# Recognition of a Pentapeptide Repeat Protein by an Antibody Fv: A Case Study

The most distinctive residue of this site is a lysine near the C-terminal end of the target, an exposed positive charge held in the starting model by two aspartates of the antibody light chain. The target is a pentapeptide repeat-containing protein from Hyphomicrobiales, and the sequence shown may be one domain of it. The binder is an antibody Fv, a paired VH and VL. The structures are models, and every effect was inferred by comparing the interface scores a structure prediction model gave them; nothing here was measured.

Target sequence: MAPFFLGNTFLPAFREANLEGADFSHCNVKTSDFSRANLALATFFGSAIDAAVFDGADLTGTIFEGASAFGYVFGKGELPPR

Starting design: VH: QVQLQQSGAELVKPGASVKLSCKASGYTGPFYYIYWVKQRPGQGLEWIGEIYPANGGTNFNEKFKSKATLTVDKSSSTAYMQLSSLTSEDSAVYYCTRGVFFLYWGQGTLVTVSA VL: DIQMTQSPASLSVSVGETVTITCRASENVRNFVAWYQQKQGKSPQLLVYAANKLDDGVPSRFSGSGSGTQYSLKINSLQSEDFGSYYCQHESKNYYTFGGGTKLEIK

Predicted structure:
């Protein structure tokens, strides 16, 4: 069952976590560390991802459209660096 | 609306290098990858590699690691691919694309390697 | 390496017919499959992503389906503008593999 985190503020570390299909919609995940996490099919629609880290993460099929970082709103087909 | 304009056709000799360009317009932010794809005449598509312009990070298909070099010029919104040590196997159309699922495609650049 | 085996390699059909093109993956690719159309002399264009989601502006006569190792693109009631080549594509962890293509020709 995929994790569901809608609207919550979370602790900053998800290193190597299995978050496949996780719903981070409208969450505040600023400064969160998703290094090497499995985020395949997860969504960050409407979330705040300022300074969040995705190094080595699996972002296959992950949705960032509508997420924001430092005042910028991600458009279709956009991703943070991995 | 993102548009990708690629440089013109190249006719080059074996052993030479060529540098292809891909200029983006309609840009709205820095959070995207540029991908490069090869298509030989009458054949399918091959992914070459990707670059993240904001930090210059690259990742390559192993087949192309020693063939292709990817760079960006952020001030002109232009990505580049240099192909080295050209052979007839490098004769192809080369596309740049932008966004996940190769959402936006340039028009392609024909490279012909001929003695 | 994941291989995408696309069939048929070519197909002659008439306007109005229904066409199905298939891709078989060498291992489970969990719906990370896209389909592209390439008209002669043009660049490829995205039709379907995530196995079954139509890109914006793609006519509803196109549909994608499948799971696991088997994926298909279906074109209902073929139109004259649908002739060209079709490619499936798989993505996993920053690696991208295309099928060999299917050339769709007028009968």
């Amino acid at each position: 069952m995929a994790p569901f985190f809608l609207g919550n503020t979370f602790l900053p570390a998800f290193r190597e976590a299995n978050l496949e299909g996780a719903d981070f919609s409208h969450c505040n995940v600023k400064t969160s560390d998703f290094s090497r996490a499995n985020l395949a099919l997860a969504t960050f629609f409407g979330s705040a991802i300022d300074a969040a880290v995705f190094d080595g993460a699996d972002l296959t099929g992950t949705i960032f459209e509508g997420a924001s970082a430092f005042g910028y709103v991600f458009g279709k087909g956009e991703l943070p660096p991995r | 609306q993102v548009q990708l304009q690629q440089s013109g056709a190249e006719l080059v000799k074996p052993g030479a290098s060529v540098k292809l360009s891909c200029k983006a317009s309609g840009y709205t932010g820095p959070f995207y990858y540029i991908y490069w794809v090869k298509q030989r005449p009458g054949q399918g598509l091959e992914w070459i590699g990707e670059i993240y312009p904001a930090n210059g990070g690259t990742n390559f298909n192993e087949k192309f690691k020693s063939k292709a070099t990817l760079t960006v010029d952020k001030s002109s919104s232009t990505a580049y691919m240099q192909l080295s040590s050209l052979t007839s196997e490098d004769s192809a159309v080369y596309y740049c694309t932008r966004g996940v699922f190769f959402l936006y495609w340039g028009q392609g650049t024909l490279v012909t390697v001929s003695a | 390496d994941i291989q995408m085996t696309q069939s048929p390699a070519s197909l002659s059909v008439s306007v109005g017919e229904t066409v199905t093109i298939t891709c078989r993956a060498s291992e489970n690719v969990r719906n990370f499959v896209a389909w592209y159309q390439q008209k002669q002399g043009k660049s490829p264009q995205l039709l379907v992503y995530a196995a079954n989601k139509l890109d914006d502006g793609v006519p509803s006569r196109f549909s994608g389906s499948g799971s696991g190792t088997q994926y298909s693109l279906k074109i209902n009631s073929l139109q004259s503008e649908d002739f060209g080549s079709y490619y499936c594509q798989h993505e996993s962890k920053n690696y991208y593999t295309f099928g060999g293509g299917t050339k769709l020709e007028i009968k």

Numbering runs sequentially along each chain as shown. The lysine is target K76, and VL D55 and D56 both form salt bridges with it. Around it lie target Y72 and F74, the glycines G61, G75 and G77, acidic E78, and a C-terminal tail running through L79, P80 and P81 to R82. VH covers most of this surface: F31 sits on Y72 and F74, Y33 and Y52 hold the tail, E50 pairs with R82, R98 pairs with E78, and V100 lies against G77 and L79. On the other side, VL R30 pairs with target E20, and VL F32 covers L41 and T60.

Each candidate below was built on the working design, the best found up to that point.

1. The first candidate combined the mutations VH N55V (CDR-H2) and VL D56E (CDR-L2). Its predicted affinity decreased greatly, so the working design stayed as it was. VH N55 had made only slight contact with target P81, whereas VL D56 formed a salt bridge with K76. Glutamate keeps the negative charge but is longer, which may have suited the lysine less well. The variant could not be placed reliably, and the two effects cannot be separated.

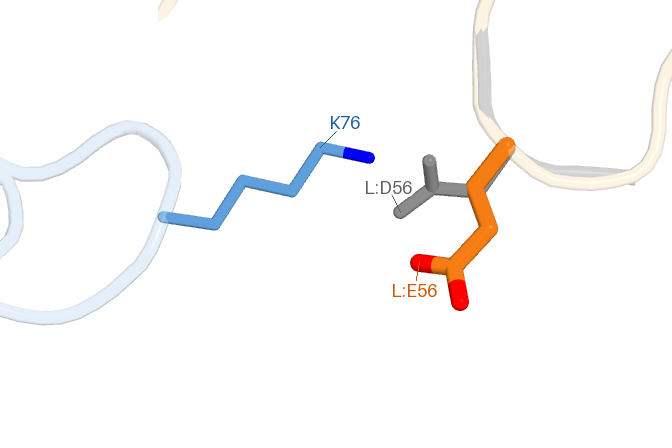
VL D56E laid onto the earlier design's pose beside target K76, with the old side chain in gray, the new one in orange and the target residue in blue. Throughout, dashed lines are the polar contacts of just the one model drawn; the text counts only contacts that most of the models share.

2. Next came VH G29S (CDR-H1) with VL F32D (CDR-L1). The pair is computed to be unfavorable, and neither mutation was kept. VH G29 lay at the margin of target Y72 and E78, while the ring of VL F32 rested on L41 and T60. Aspartate replaces that ring with a small, charged group, probably a poor partner for L41. The new contacts were not modelled with confidence, so the serine may also have contributed.

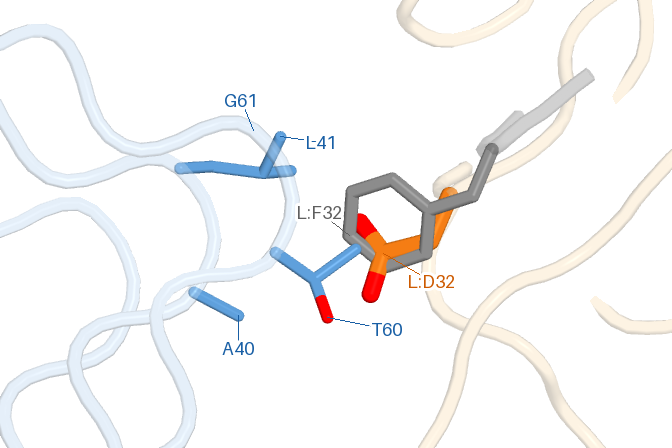
VL F32D near target A40, L41, T60 and G61.

3. The third candidate carried VH Y33A (CDR-H1) and VH Y52M (CDR-H2), and it is predicted to bind far more weakly; the working design was unchanged. Both tyrosines served the target's tail. Y33 packed against L79 and R82 and its side chain hydrogen-bonded to the backbone of R82; Y52 did the same for the backbone of L79 while covering P80 and P81. Neither alanine nor methionine can replace a tyrosine's hydroxyl, a likely part of the loss. No dependable pose shows what remained, or which change cost more.

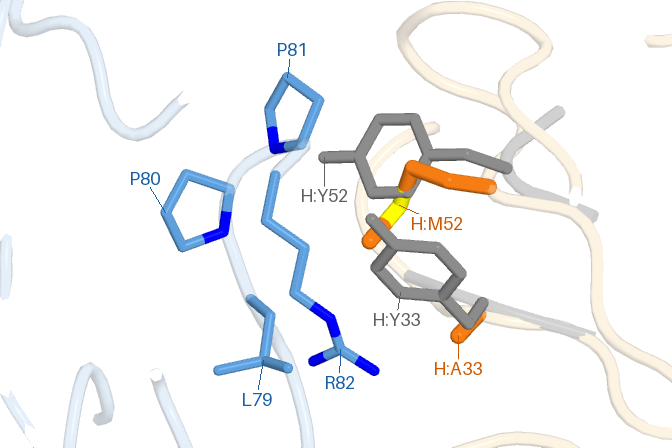
VH Y33A and Y52M laid onto the earlier design's pose near target L79, P80, P81 and R82.

4. VH G29F (CDR-H1) and VH V100Y (CDR-H3) were then introduced together. The calculation strongly disfavored them, and the working design was retained. V100 sat against target G77 and L79, with a hydrogen bond between its backbone and that of G77; G29 was only a peripheral neighbor of Y72 and E78. Both mutations put a large aromatic ring where a small residue had been, so crowding is a plausible cause. The variant's own contacts remain uncertain.

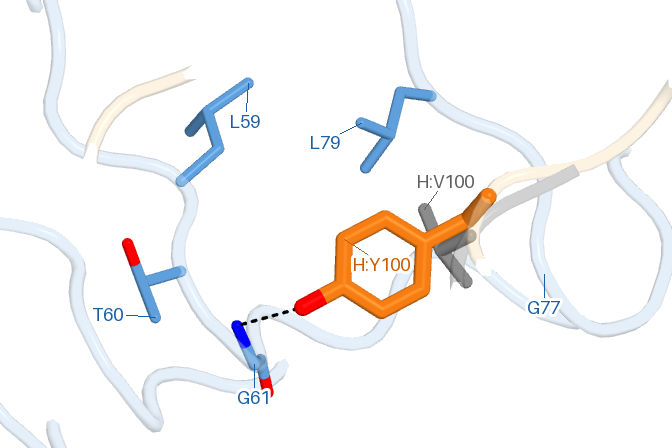
VH V100Y near target L59, T60, G61, G77 and L79.

5. A single mutation followed, VH F31R (CDR-H1), and predicted affinity was essentially unchanged. It was not carried forward. F31 packed on target Y72 and F74 and shared a backbone-to-backbone hydrogen bond with L79. Arginine was modelled with the same contacts, its long side chain lying over the same two aromatic residues. That may be why the exchange was neutral here.

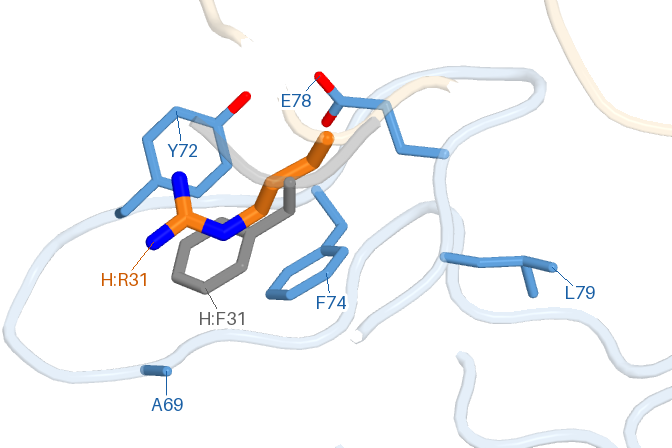
VH F31R near target A69, Y72, F74, E78 and L79.

6. VH Y33F (CDR-H1) was paired with VL K93I (CDR-L3), and a large loss in affinity was predicted. The working design stood. Phenylalanine keeps the ring of Y33 but removes the hydroxyl, and with it the means of hydrogen bonding to the backbone of target R82. VL K93 had packed on D58, while its own backbone bonded to T60; isoleucine lacks the positive charge that faced D58. Either change could have mattered, and the model gave no trustworthy position for the new side chains.

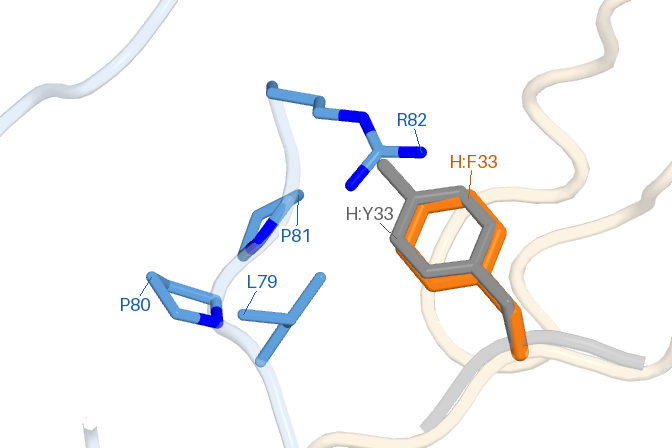
VH Y33F laid onto the earlier design's pose near target L79, P80, P81 and R82.

7. With VH Y27K (CDR-H1) alone, predicted affinity increased, and the mutation entered the working design. Y27 had no lasting contact with the target. The lysine was modelled packing on target Y72, so an idle position became part of the interface. Its long, flexible side chain probably helps it reach that far.

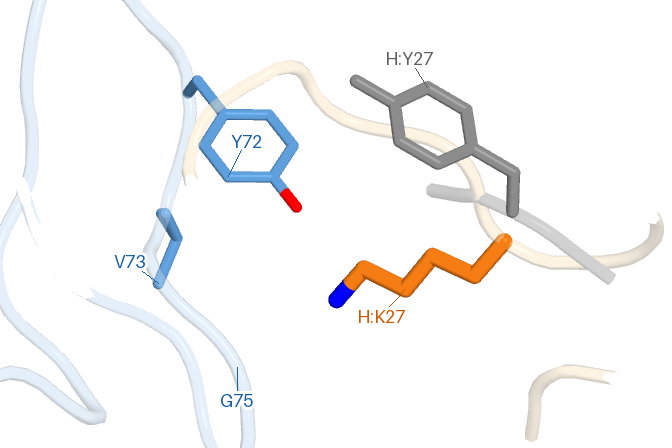
VH Y27K near target Y72, V73 and G75.

8. VH Y32W (CDR-H1) and VH Y52D (CDR-H2) were tested as a pair on the lysine-bearing design. The candidate is predicted to bind much more weakly, and both mutations were dropped. Y32 only grazed target L79, but Y52 hydrogen-bonded to the backbone of L79 and packed on P80 and P81. Aspartate offers the prolines no aromatic surface, which may explain part of the loss. The tryptophan's share is unknown, and the new arrangement was not resolved.

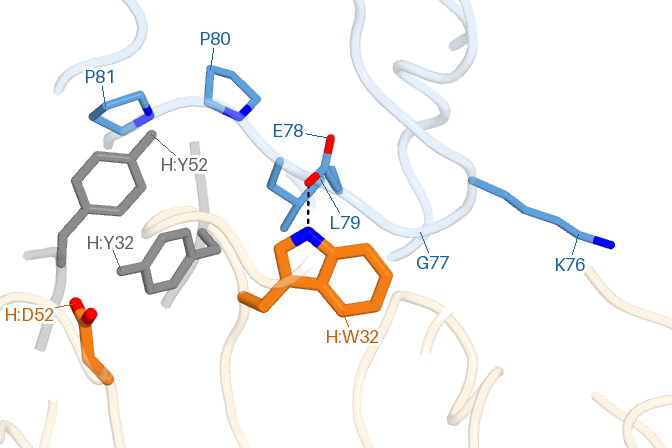
VH Y32W and Y52D near target K76, G77, E78, L79, P80 and P81.

9. VH V100Q (CDR-H3) and VL E91I (CDR-L3) gave a predicted gain, and both were carried forward. Glutamine kept the packing on target G77 and L79 and the backbone bond to G77, and its side chain added hydrogen bonds to the backbones of G61 and T62. VL residue 91 touched T60 only lightly before and after. The polar, unbranched glutamine therefore looks the likelier source of the gain, though the pair was never split. Elsewhere, VH K27 gained bonds to Y72 and to the backbone of V73, while VH Y33 and E50 lost their contacts with R82.

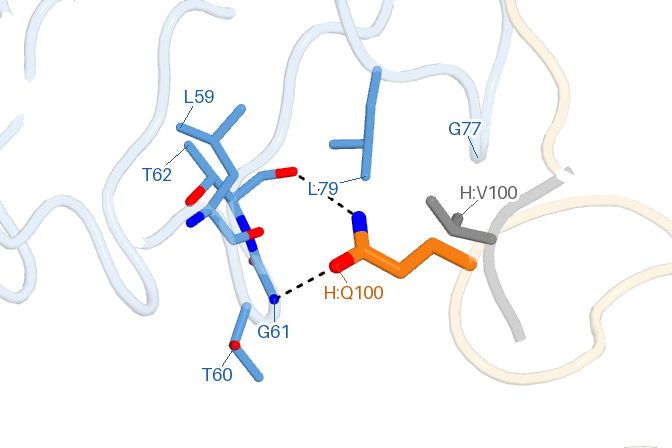
VH V100Q near target L59, T60, G61, T62, G77 and L79.

10. VH Y32R (CDR-H1), tested by itself, is computed to be highly unfavorable, and the working design kept its tyrosine. In that design Y32 hydrogen-bonded to the backbone of target K76 and packed on G77 and E78. Arginine formed a salt bridge with E78, yet the bond to K76 disappeared, and nearby VH K27 lost its bonds to Y72 and V73 and its packing on G75. A second positive charge close to K27 may have disturbed that network, at a cost the new salt bridge did not repay.

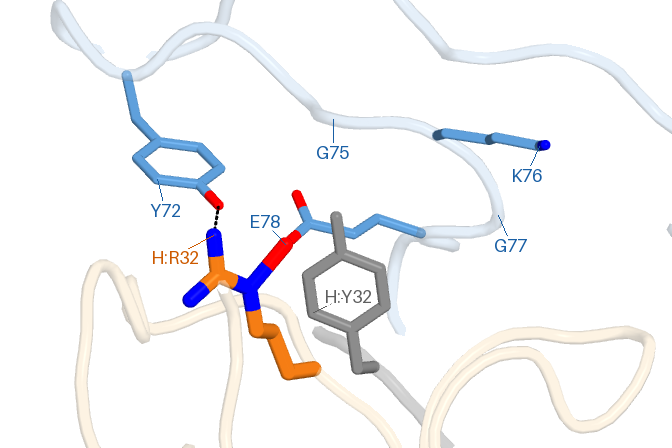
VH Y32R near target Y72, G75, K76, G77 and E78.

11. VH F31Y (CDR-H1) and VH P53A (CDR-H2) came together, and the candidate is predicted to bind more weakly. Neither was adopted. Tyrosine held on to target Y72, F74 and P81 and to the backbone bond with L79, but not to the packing on E78. Around it, VH K27 lost a salt bridge with E78, and VH Y32 lost its bond to the backbone of K76. P53 touched nothing before or after mutation, so its effect, if any, would be indirect. The contacts do not say why so small a change at F31 should unsettle its neighbors.

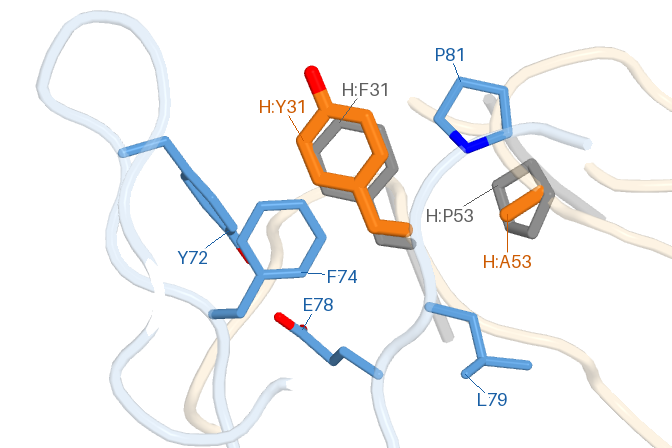
VH F31Y and P53A near target Y72, F74, E78, L79 and P81.

12. VH F31R (CDR-H1) returned, now alongside VH Q100F (CDR-H3). A large predicted loss followed, and the working design was left alone. Arginine again kept most of the contacts of F31, losing only P81. Phenylalanine at 100 still packed on target G61 and G77, but every hydrogen bond made by Q100 was gone, as was its packing on L79. A nonpolar ring cannot satisfy the polar backbone there, which probably weighed heavily. Because F31R alone had been neutral only in an earlier background, its share stays open.

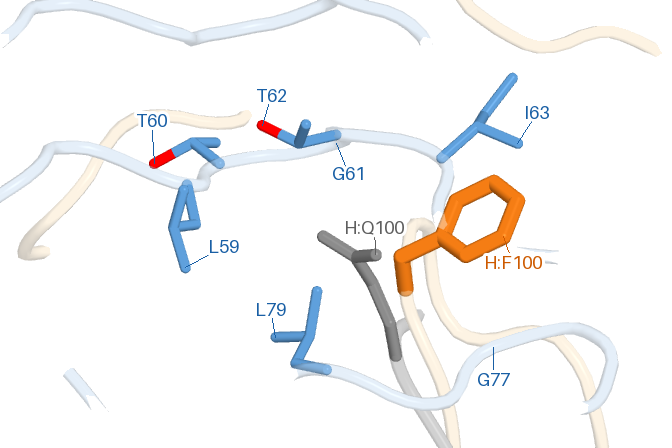
VH Q100F near target L59, T60, G61, T62, I63, G77 and L79.

13. The mutations VH L103Y (CDR-H3) and VL F32A (CDR-L1) were favored together by the calculation, and both joined the working design. L103 had packed on target K76; tyrosine covered K76 and G77, and neighboring VH Y104 also came to rest on K76. The broader aromatic surface over the lysine is a plausible source of the gain. VL F32 had packed on A40, L41 and T60, and alanine gave up nearly all of that, so this contact was apparently dispensable in this combination.

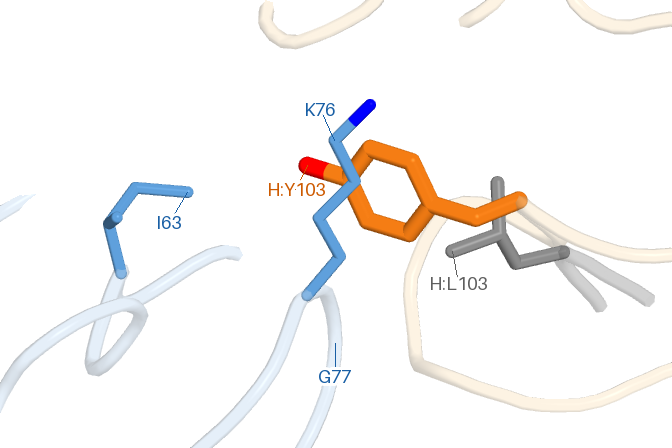
VH L103Y near target I63, K76 and G77.

14. VH G99L (CDR-H3) was a lone mutation, and predicted affinity fell sharply; the glycine was kept. G99 made only slight contact with target K76 and G77, whereas leucine packed on G77 and E78. Even so, VH K27 lost its bonds to Y72 and V73 and its packing on G75, while VH Y33 regained R82. A bulky side chain at this tight spot may have shifted the loop, at the expense of contacts elsewhere.

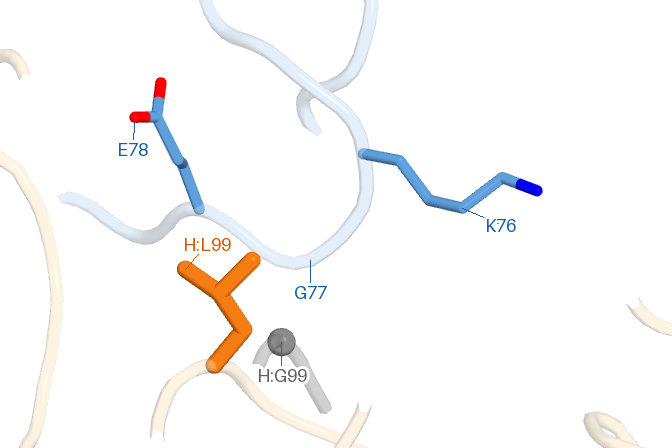
VH G99L near target K76, G77 and E78.

15. VH F101Q (CDR-H3), also made singly, brought a predicted loss and was not kept. The phenylalanine packed on target G61; glutamine merely brushed G61 and I63. It is polar and has no ring, so it probably covers this patch less well. VH K27 also lost its bond to Y72, and new hydrogen bonds from VL K93 to G56 and T60 did not make up the difference.

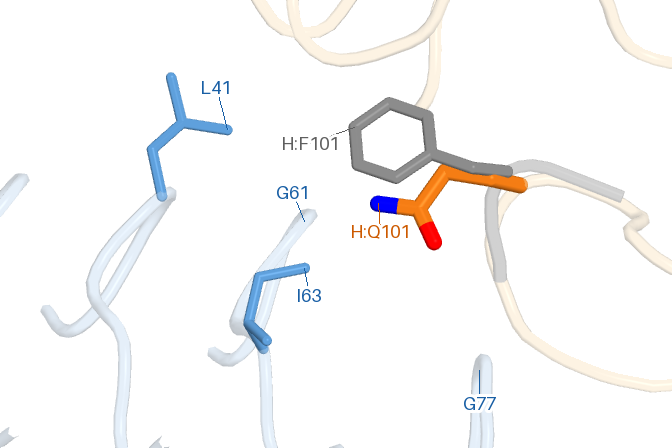
VH F101Q near target L41, G61, I63 and G77.

16. VL D55N (CDR-L2) and VL N94S (CDR-L3) left predicted affinity about level, and the working design was not altered. D55 had a salt bridge with target K76; asparagine, which is uncharged, gave it up and only skimmed the lysine. N94 had little contact with R82, and serine had none. VL D56 still paired with K76, which may have cushioned the loss.

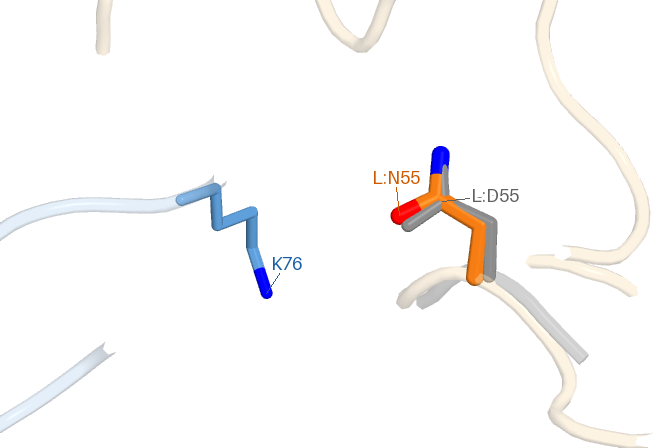
VL D55N near target K76.

17. VH G99D and VH Y104F, both in CDR-H3, were combined, and the candidate is predicted to bind far more weakly. Neither was retained. Aspartate at 99 packed on target G77, while phenylalanine at 104 lost the contact with K76 that tyrosine had made. As with leucine, adding a side chain at 99 may be what the loop tolerates poorly, but the loss of Y104 could also have counted.

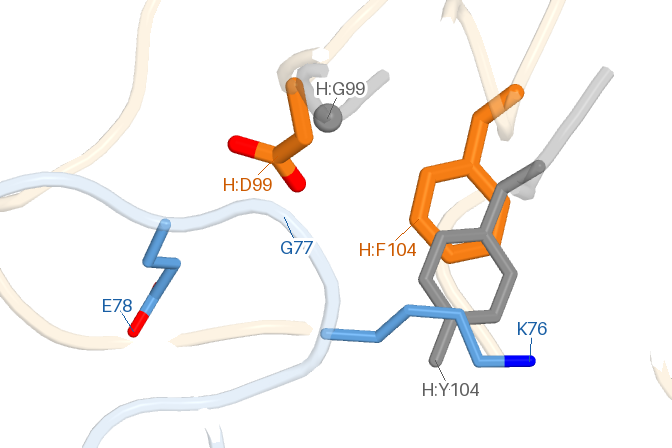
VH G99D and Y104F near target K76, G77 and E78.

The best design overall was candidate 13, which carries VH Y27K, V100Q and L103Y with VL F32A and E91I. It is predicted to bind much more tightly than the starting design.

Final design: VH: QVQLQQSGAELVKPGASVKLSCKASGKTGPFYYIYWVKQRPGQGLEWIGEIYPANGGTNFNEKFKSKATLTVDKSSSTAYMQLSSLTSEDSAVYYCTRGQFFYYWGQGTLVTVSA VL: DIQMTQSPASLSVSVGETVTITCRASENVRNAVAWYQQKQGKSPQLLVYAANKLDDGVPSRFSGSGSGTQYSLKINSLQSEDFGSYYCQHISKNYYTFGGGTKLEIK

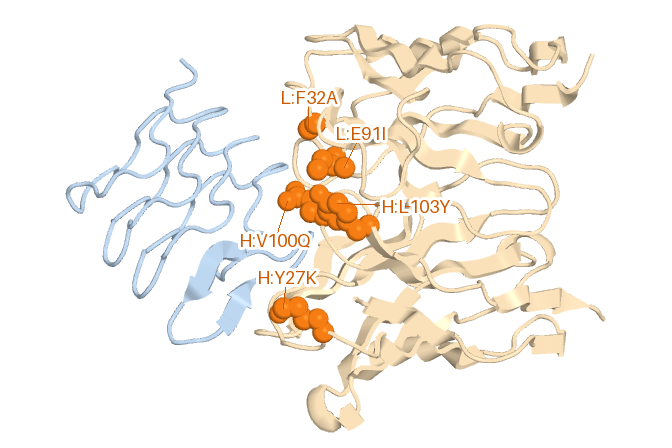
The whole final complex, with the target in pale blue, the binder in pale orange and the side chains that differ from the start as orange spheres.

What does this target want from a binder? The predictions favor a VH that does most of the work. At position 27 they favor a lysine, which in the final model bonds to target Y72 and the backbone of V73 and pairs with E78. Position 32 is best left as tyrosine: arginine alone was costly despite its own salt bridge with E78. At 31, a side chain that covers Y72 and F74 serves; arginine matched phenylalanine in the starting background, and tyrosine fared worse only in company with P53A.

In CDR-H3, position 100 appears to want a polar side chain that can bond to the backbones of L59 and G61. The aromatic replacements there did badly, though always with a partner mutation. Position 99 should stay glycine, 101 should stay aromatic, and tyrosines at 103 and 104 suit the surface of K76 and G77, with less certainty because neither was tested alone.

For the tail, tyrosines at VH 33 and 52 look valuable. Every candidate that changed either one lost heavily, but each also carried a second mutation. On VL, an acidic residue should face K76. D56 is the safer one to preserve, while D55 seems replaceable as long as D56 remains. D56 also lies near target E65, a like charge, so further acid there deserves caution.

The things to avoid are bulk at VH 99, extra positive charge at VH 32, and the loss of polar groups facing exposed backbone. A new contact is not enough by itself: several candidates gained one and were still predicted to bind more weakly, often as the contacts around VH K27 came apart.